Designing a small helical binder for a GAF domain-containing protein

How do you grip a surface that is part grease and part charge? At this site, helices present methionine, leucine and alanine alongside polar side chains, and the neighbouring loops carry acids. A binder has to cover the nonpolar atoms without leaving polar groups stranded from both water and partners.

Our target is a GAF domain-containing protein, possibly just one domain of it: MNKAETYEMLLKQIESLIEGEHNEISVLANVSSAIHHAFDNFFWTGFYLETNQGELSLAPFQGTPACYRIPSGRGVCGTAFAENRTLVVPDVEKFDGHIACSSLSRSEIVVPIISPKGTPIGVLDIDSRDLNTFDETDAHYLERIMDIVSHNLYSSR

We start from this 65-residue minibinder: MTREEELRDIERQMRRLRDFLRELNAKLAELPASDERGRRVIEFMKIQVRTELKHLAREYERVAQ

This is the structural model for those sequences.
């Protein structure tokens, strides 16, 4: 089953998994778990949410322990959040200002979460032990998943 | 939500999950036996769907009594 086929099934799984549940912690916990277990090479999958202006805080995740807080504009997560765009990072060691929450990370994708009304909420962050794990297929589908999550949790924001 | 509205909502959720289970089984039938990872991913999804169907069936009985 190729990457795109895996993501198509994952979208349907996530839609059914979160239907009728609107608790932020519960939904983000189950979504991080569903994404993480769909691919063997995702060693960390989780969320960072803005809790103070200019600061992202660790939210539900799967994988090894991580940084508690990341300033907006710092690291891959902070940059994706501040710039409101998906960052596909083939080699984290070549990313200026990388914040190394795990020495095992080699490549990373970070997808911003924006409410339906346009409010920045946070990011989805995924790390791999391998270089070049993520490409535009990952970006496309993860953005669609975050849109589903955003409409489920953040329609009033 | 009235009891009747709640029962209809449970039935709707169960229909969507049964439809998804059919789609998962159709995907398994398409996959080569050698695609062990793909088959494992689909089997995990089926476990989640069946678990949720059991919970919804129990909830339906509870609400209907």
């Amino acid at each position: 089953m190729n990457k795109a086929e895996t993501y198509e099934m994952l979208l349907k799984q996530i839609e059914s998994l979160i239907e009728g549940e609107h608790n932020e912690i519960s939904v983000l916990a189950n979504v991080s778990s569903a994404i993480h277990h769909a691919f063997d090479n995702f060693f960390w999958t989780g969320f960072y949410l803005e809790t103070n202006q200019g600061e992202l805080s660790l939210a539900p995740f799967q994988g090894t322990p991580a940084c508690y807080r990341i300033p907006s504009g710092r690291g891959v997560c902070g940059t994706a959040f501040a710039e409101n765009r998906t960052l596909v990072v083939p080699d984290v060691e070549k990313f200026d200002g990388h914040i190394a929450c795990s020495s095992l990370s080699r490549s990373e994708i970070v997808v911003p979460i924006i409410s339906p009304k346009g409010t920045p909420i946070g990011v989805l962050d995924i790390d791999s032990r391998d270089l070049n794990t993520f490409d535009e297929t990952d970006a496309h589908y993860l953005e669609r998943i975050m849109d589903i999550v955003s409409h489920n949790l953040y329609s009033s924001r | 939500m009235t009891r009747e509205e709640e029962l209809r909502d449970i039935e709707r959720q169960m229909r969507r999950l049964r439809d998804f289970l059919r789609e998962l089984n159709a995907k398994l039938a398409e996959l080569p036996a050698s695609d062990e990872r793909g088959r494992r991913v689909i089997e995990f999804m089926k476990i989640q769907v069946r678990t949720e169907l059991k919970h919804l069936a129990r909830e339906y009985e509870r609400v209907a009594q």

Every structure and binding effect you will meet here is a prediction, and none has been measured. The binder faces the target with two helices and their connecting loop. Substitutions are always in the binder, and each round builds on the best version so far, the working design.

Round 1. We change glutamate 23 to arginine and methionine 45 to leucine. Relative to the working design, the pair makes a far poorer predicted binder. Glu23, on the first helix, had a salt bridge to target Lys12, while Met45, on the second, lay against target Met9, Leu10 and Gln13. The variant has no reliable pose. Charge repulsion or leucine's branched shape could be responsible, and we keep neither substitution.

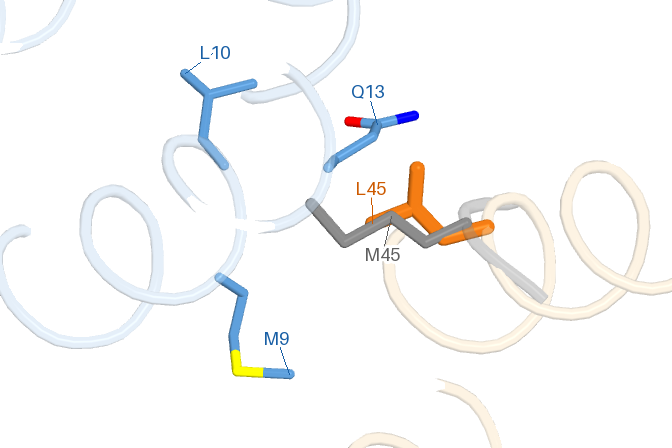
Methionine 45 to leucine, overlaid on the earlier pose near target Met9, Leu10 and Gln13, with the old side chain gray, the new one orange and target residues blue. Dashes in these pictures mark polar contacts in a single prediction; the discussion ignores those that don't recur across predictions.

Round 2. We try phenylalanine 20 to glutamate, glutamate 23 to valine, lysine 27 to arginine and glutamine 48 to asparagine. Of the two designs, the working design is by far the better predicted binder, and it stays. Phe20 covered target Lys12 and Gln13, Glu23 and Lys27 paired with target Lys12 and Glu5, and Gln48 grazed the surface. Losing a ring and a charge pair together may be too much, but the variant's placement is too uncertain to tell.

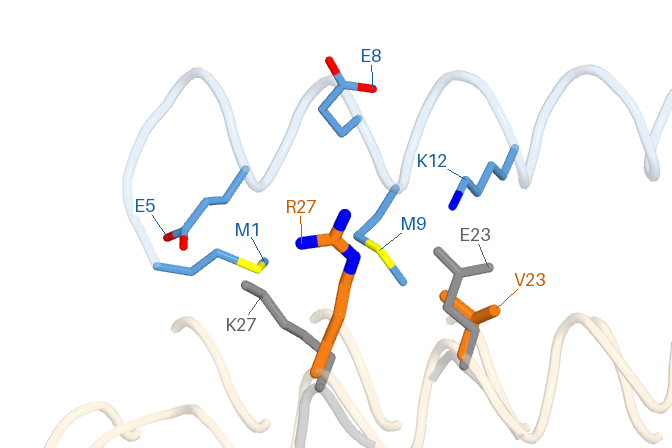
Lysine 27 to arginine and glutamate 23 to valine, overlaid on the earlier pose near target Met1, Glu5 and Lys12.

Round 3. If we change arginine 16 to glutamine, aspartate 35 to glutamate, valine 41 to isoleucine and isoleucine 42 to valine, the binder is expected to bind less strongly. Position 16 gives up its salt bridge to target Glu19. Positions 35 and 42 keep their partners, and Ile41 adds target Thr6 to Met1 and Ala38. An extra contact evidently guarantees nothing, and we discard the set.

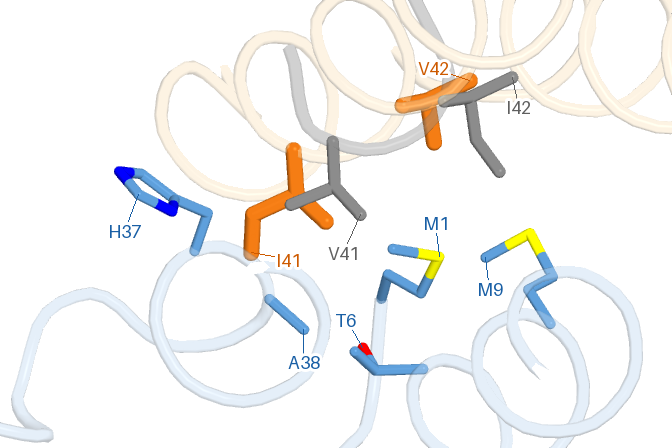
Valine 41 to isoleucine and isoleucine 42 to valine, near target Met1, Thr6, Met9 and Ala38.

Round 4. Changing arginine 16 to methionine and arginine 37 to methionine makes a much poorer predicted binder than the working design. Arg16 paired with target Glu19, while Arg37, early in the second helix, hydrogen-bonded to the backbone of target Met1 and rested on target Asp40. Methionine offers length without charge, which may suit these polar partners badly. No dependable pose emerges, and both arginines stay.

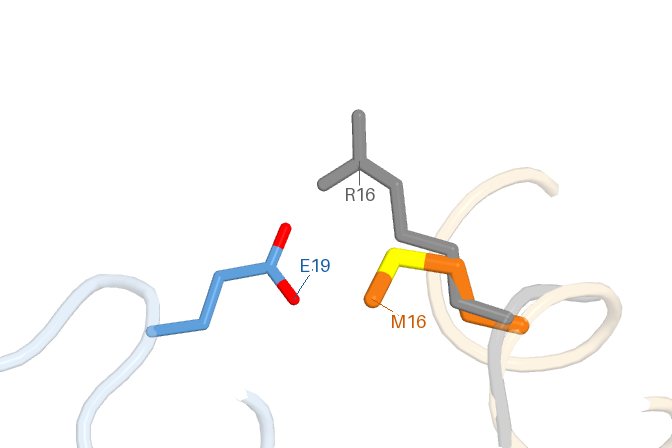
Arginine 16 to methionine, overlaid on the earlier pose near target Glu19.

Round 5. Next come arginine 16 to glutamate and glutamine 48 to methionine. Neither the variant nor the working design is clearly the better predicted binder. Glu16 puts like charge beside target Glu19, while Met48 settles against target Gln13, Leu17 and Ala34. Perhaps packing offsets repulsion, or perhaps the old salt bridge is worth little. We keep the working design.

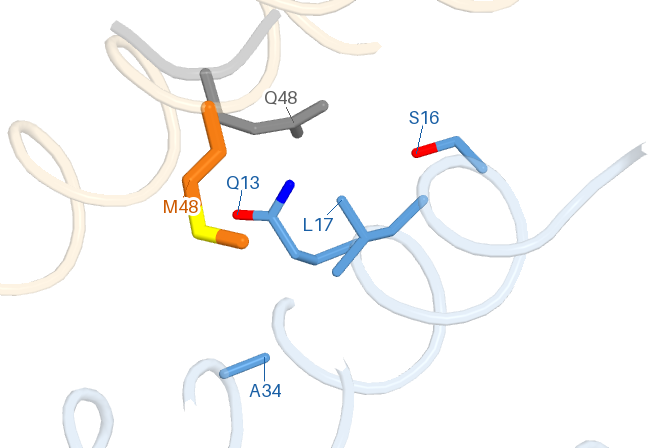
Glutamine 48 to methionine, near target Gln13, Leu17 and Ala34.

Round 6. If we change only methionine 45 to asparagine, the binder is predicted to bind far less strongly. With a single substitution, we know where the effect originates. A long, flexible, nonpolar side chain against target Met9, Leu10 and Gln13 becomes a short amide, and the model can no longer place the binder securely. Methionine probably fits this patch closely, and it stays.

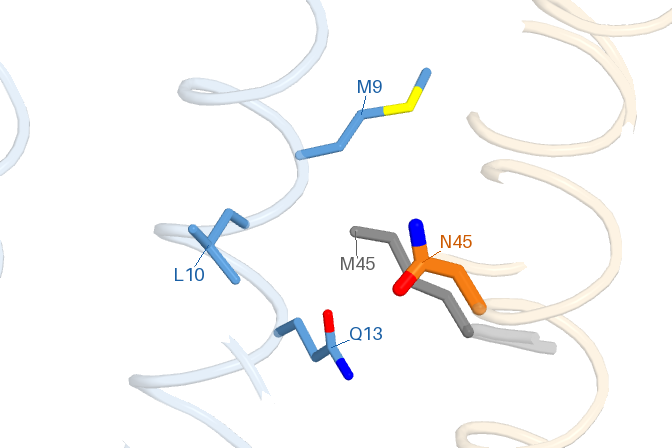
Methionine 45 to asparagine, near target Met9, Leu10 and Gln13.

Round 7. Changing arginine 16 to phenylalanine and leucine 31 to asparagine gives a predicted binder about equivalent to the working design. Phe16 trades the bridge to target Glu19 for packing on target Lys12 and Ser16. The binder's loop residue 31 and its Lys27 withdraw from target Met1, while its Glu52 gains hydrogen bonds to target Ser16 and the Leu17 backbone. Gains and losses seem to cancel, so nothing carries forward.

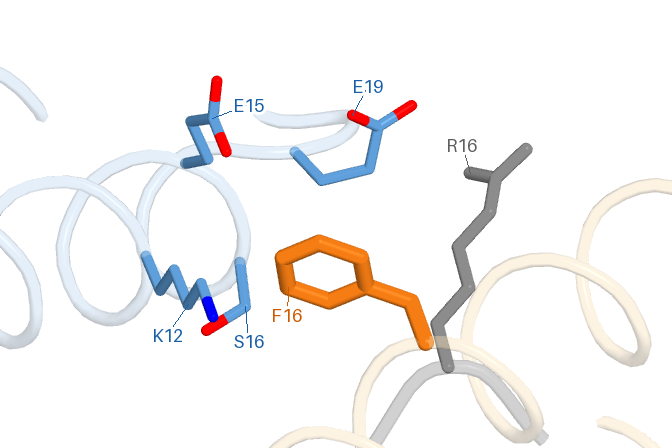
Arginine 16 to phenylalanine, near target Lys12, Ser16 and Glu19.

Round 8. We change glutamine 13 to arginine, on the first helix. Of the two designs, the variant is the better predicted binder. Glutamine simply rested on target Glu19, whereas arginine keeps that contact and hydrogen-bonds to the same residue's backbone. Its reach and positive charge plausibly suit this acidic loop. Arg13 joins the working design.

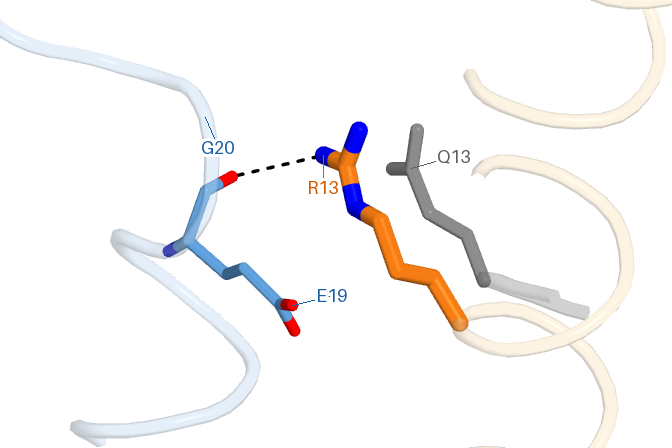
Glutamine 13 to arginine, near target Glu19 and Gly20.

Round 9. If we change aspartate 19 to glutamine and glutamate 52 to tyrosine, the binder is expected to bind about as strongly. Position 19 has no lasting target contact in either form. On the second helix, Tyr52 leans on target Leu17, which glutamate only brushed. A ring suits leucine, but the pair brings no clear gain and is set aside.

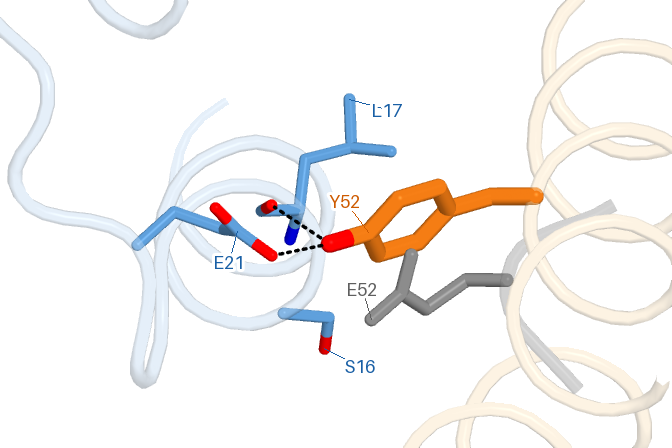
Glutamate 52 to tyrosine, near target Ser16, Leu17 and Glu21.

Round 10. Changing arginine 16 to lysine and valine 41 to glutamate makes a far poorer predicted binder, and we drop both. Lysine preserves the charge that faced target Glu19, but glutamate puts an acid where valine nestled against target Met1 and Ala38. Since position 16 has tolerated more drastic changes, I suspect the cost of burying that acid, though there is no trustworthy pose to check.

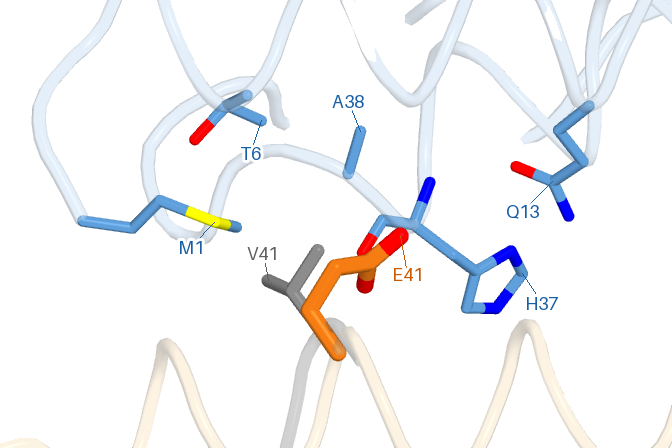
Valine 41 to glutamate, near target Met1, Thr6 and Ala38.

Round 11. We try lysine 27 to asparagine and phenylalanine 44 to tyrosine. The working design is much the better predicted binder and stays. Lys27 did double duty, laying its carbon chain on target Met1 and Met9 while pairing with target Glu5; short, neutral asparagine is ill equipped for either job. Tyrosine adds a hydroxyl to the ring that met target His37. The variant's pose is unresolved, and so is each substitution's share.

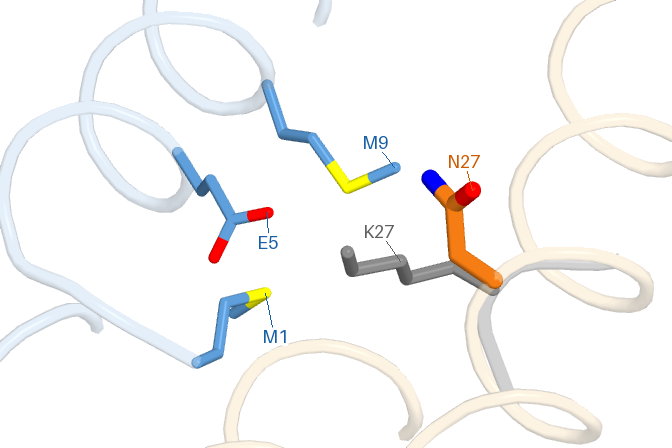
Lysine 27 to asparagine, overlaid on the earlier pose near target Met1, Glu5 and Met9.

Round 12. If we change arginine 13 to glutamine, leucine 17 to isoleucine, glutamate 23 to leucine and arginine 37 to aspartate, predicted binding is far weaker. Gln13 loses the backbone hydrogen bond to target Glu19, and Ile17 scarcely reaches target Ser16. Leu23 still packs but cannot form the salt bridge to target Lys12, and Asp37 brings negative charge close to target Asp40. These costs probably accumulate, and we keep none of the substitutions.

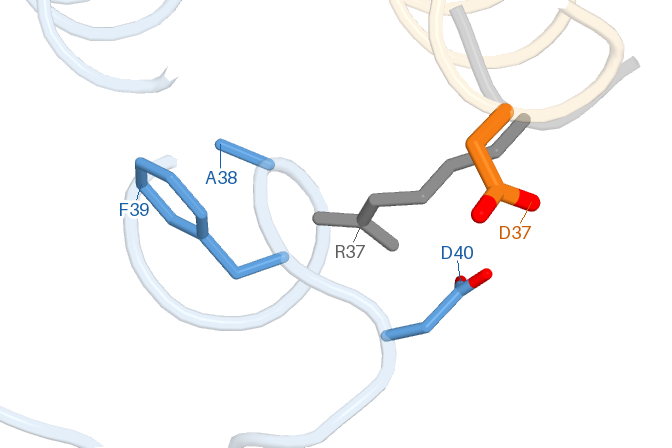
Arginine 37 to aspartate, near target Ala38, Phe39 and Asp40.

Round 13. Changing valine 41 to isoleucine and phenylalanine 44 to alanine makes a poorer predicted binder than the working design. Ile41 again reaches target Thr6, but Ala44 leaves target His37, and binder Arg37 slips off target Asp40. Isoleucine also featured in round 3's decline, so its extra bulk may be unwelcome, though it is never tested alone. Neither substitution is retained.

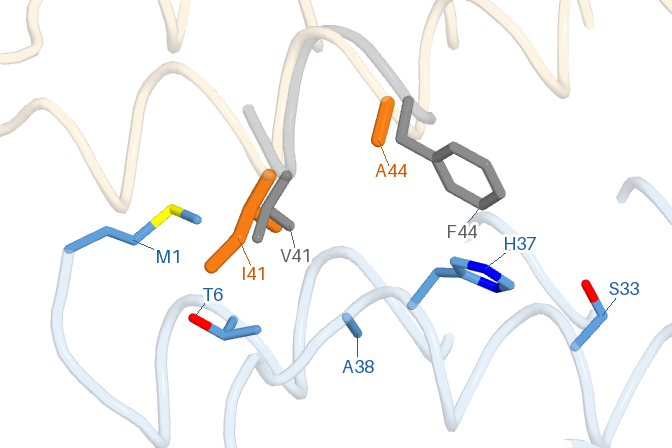
Valine 41 to isoleucine and phenylalanine 44 to alanine, near target Thr6, His37 and Ala38.

Round 14. We combine arginine 13 to glutamate, arginine 37 to threonine, methionine 45 to glutamate and glutamine 48 to arginine. The working design is the better predicted binder by a wide margin, and it stands. Acids now replace the residues that faced target Glu19 and the Met9 and Leu10 patch. Also replaced are the side chains that hydrogen-bonded to target Gln13 and the Ala38 backbone. Any of these could explain why no convincing pose appears.

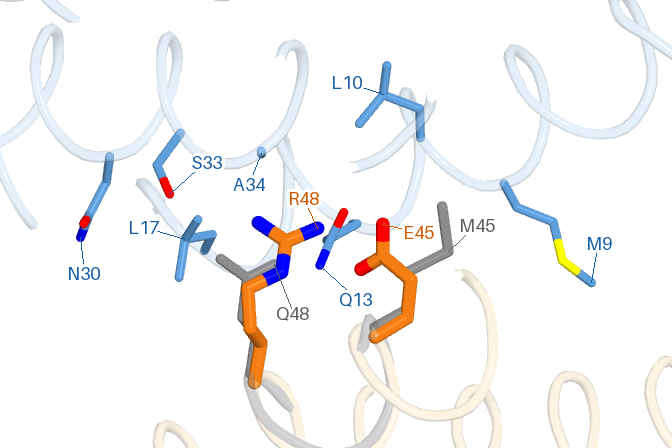
Methionine 45 to glutamate and glutamine 48 to arginine, overlaid on the earlier pose near target Met9, Leu10, Gln13 and Leu17.

Round 15. If we change glutamate 23 to tyrosine and methionine 45 to asparagine, the binder is expected to bind much less strongly. Tyrosine removes the charge that paired with target Lys12, and the pose becomes uncertain. But Asn45 alone caused a large drop in round 6, so we learn little about Tyr23. Both are discarded.

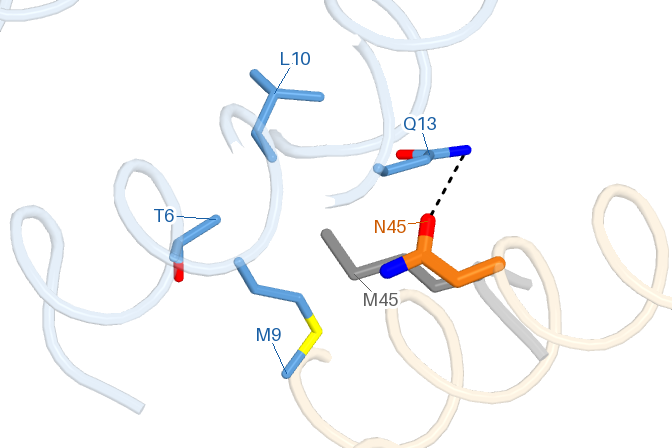
Methionine 45 to asparagine, near target Thr6, Met9, Leu10 and Gln13.

Round 16. Changing arginine 16 to histidine, phenylalanine 44 to alanine, glutamate 52 to tyrosine and valine 63 to leucine makes a better predicted binder. His16 replaces the salt bridge to target Glu19 with a hydrogen bond and packing, Tyr52 covers target Leu17, and binder Arg13 gains a salt bridge to target Glu21. Ala44 and Leu63 make no lasting contact, and binder Val41 leaves target Ala38. A better fit around the acidic loop may explain the gain, but no single substitution can claim it. All four carry forward.

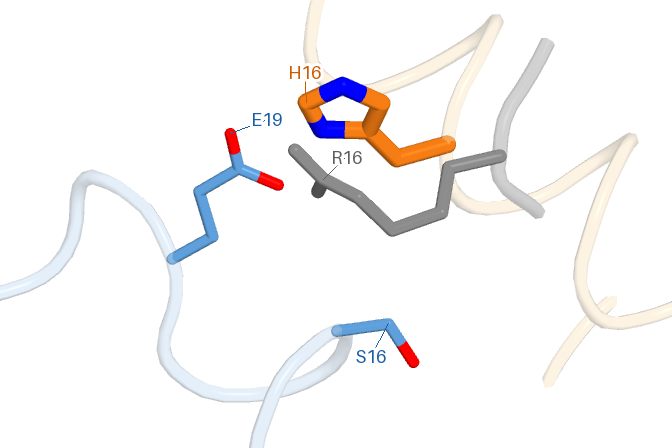
Arginine 16 to histidine, near target Ser16 and Glu19.

Round 17. We try leucine 31 to tryptophan and methionine 45 to tryptophan. The working design is far the better predicted binder and remains in place. Leu31 touched target Met1, and Met45 fitted against target Met9, Leu10 and Gln13. The variant cannot be placed with confidence. Large, rigid rings may crowd these spots, which would suggest that being nonpolar is not enough.

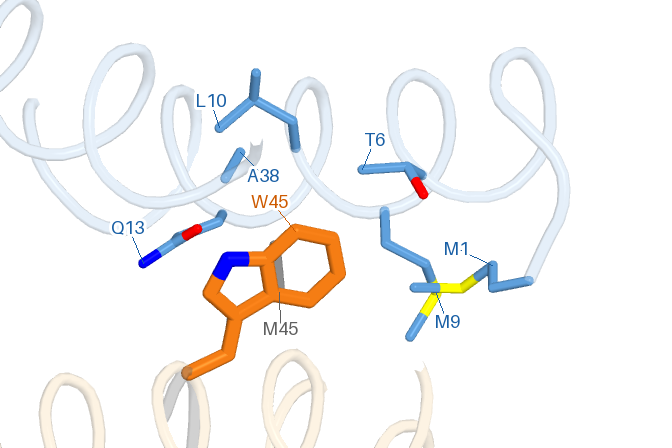
Methionine 45 to tryptophan, near target Met9, Leu10 and Gln13.

Round 18. If we change phenylalanine 20 to tryptophan and asparagine 25 to glutamine, the binder is predicted to bind more strongly. Trp20 keeps target Lys12 and Gln13, extends to target Met9 and Ser16, and hydrogen-bonds to that same Gln13. Binder Lys27 gains packing on target Met9 as Leu24 loses it, and new hydrogen bonds link binder Met45 to target Gln13, through backbone, and binder Tyr52 to target Glu21. Position 25 stays out of contact, so the broader ring with its NH donor is the likelier cause, though it is not isolated. We keep both.

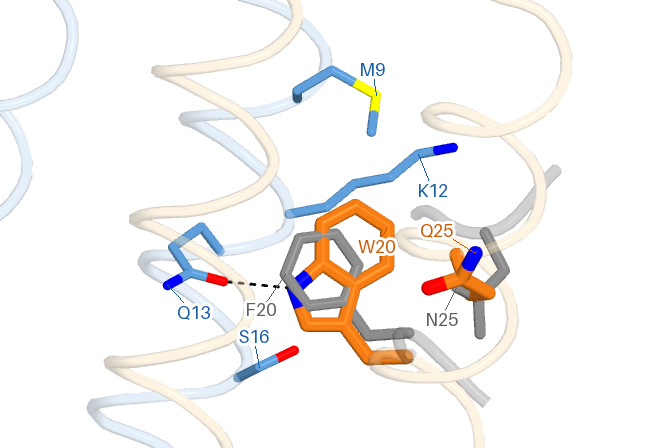
Phenylalanine 20 to tryptophan and asparagine 25 to glutamine, with target Met9, Lys12, Gln13 and Ser16.

That gives us the best design overall, carrying Arg13, His16, Trp20, Gln25, Ala44, Tyr52 and Leu63. Its modelled interface is confident, and it is predicted to bind far better than the start.

Here is its sequence: MTREEELRDIERRMRHLRDWLRELQAKLAELPASDERGRRVIEAMKIQVRTYLKHLAREYERLAQ

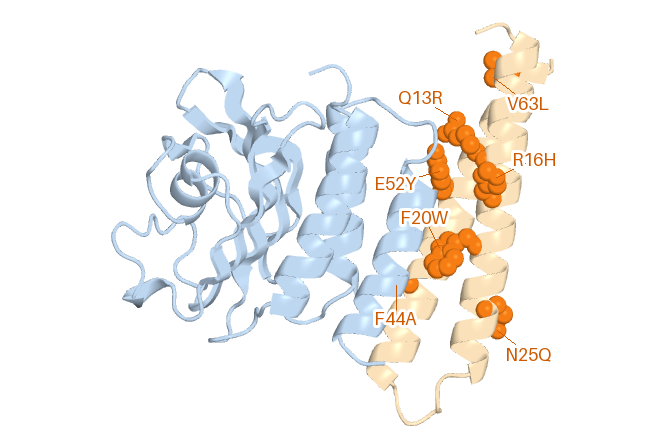
The final complex, with the target pale blue, the binder pale orange and side chains that differ from the start shown as orange spheres.

So what does this target want? At its nonpolar patch, the predictions favor methionine at binder position 45, against target Met9 and Leu10, with Val41, Ile42 and Leu31 around target Met1. They favor tryptophan at 20, spanning the target helix and hydrogen-bonding to its Gln13, which binder Gln48 also engages.

At the target's acidic loop, they favor hydrogen-bond donors: arginine at binder position 13 most clearly, with histidine at 16 and tyrosine at 52 supported only in combination. Position 16 need not be positive. Elsewhere, the favored design keeps Lys27 opposite target Glu5, and Arg37 and Arg40 opposite target Asp40.

The predictions argue against replacing binder Met45, putting bulk or charge at 41, or setting acids opposite target Asp40. Every variant that alters binder Glu23, Lys27 or Arg37 also fares far worse, though always with other substitutions, and Glu23 is not among the final contacts. Treat those three as cautions, since their individual contributions remain untested.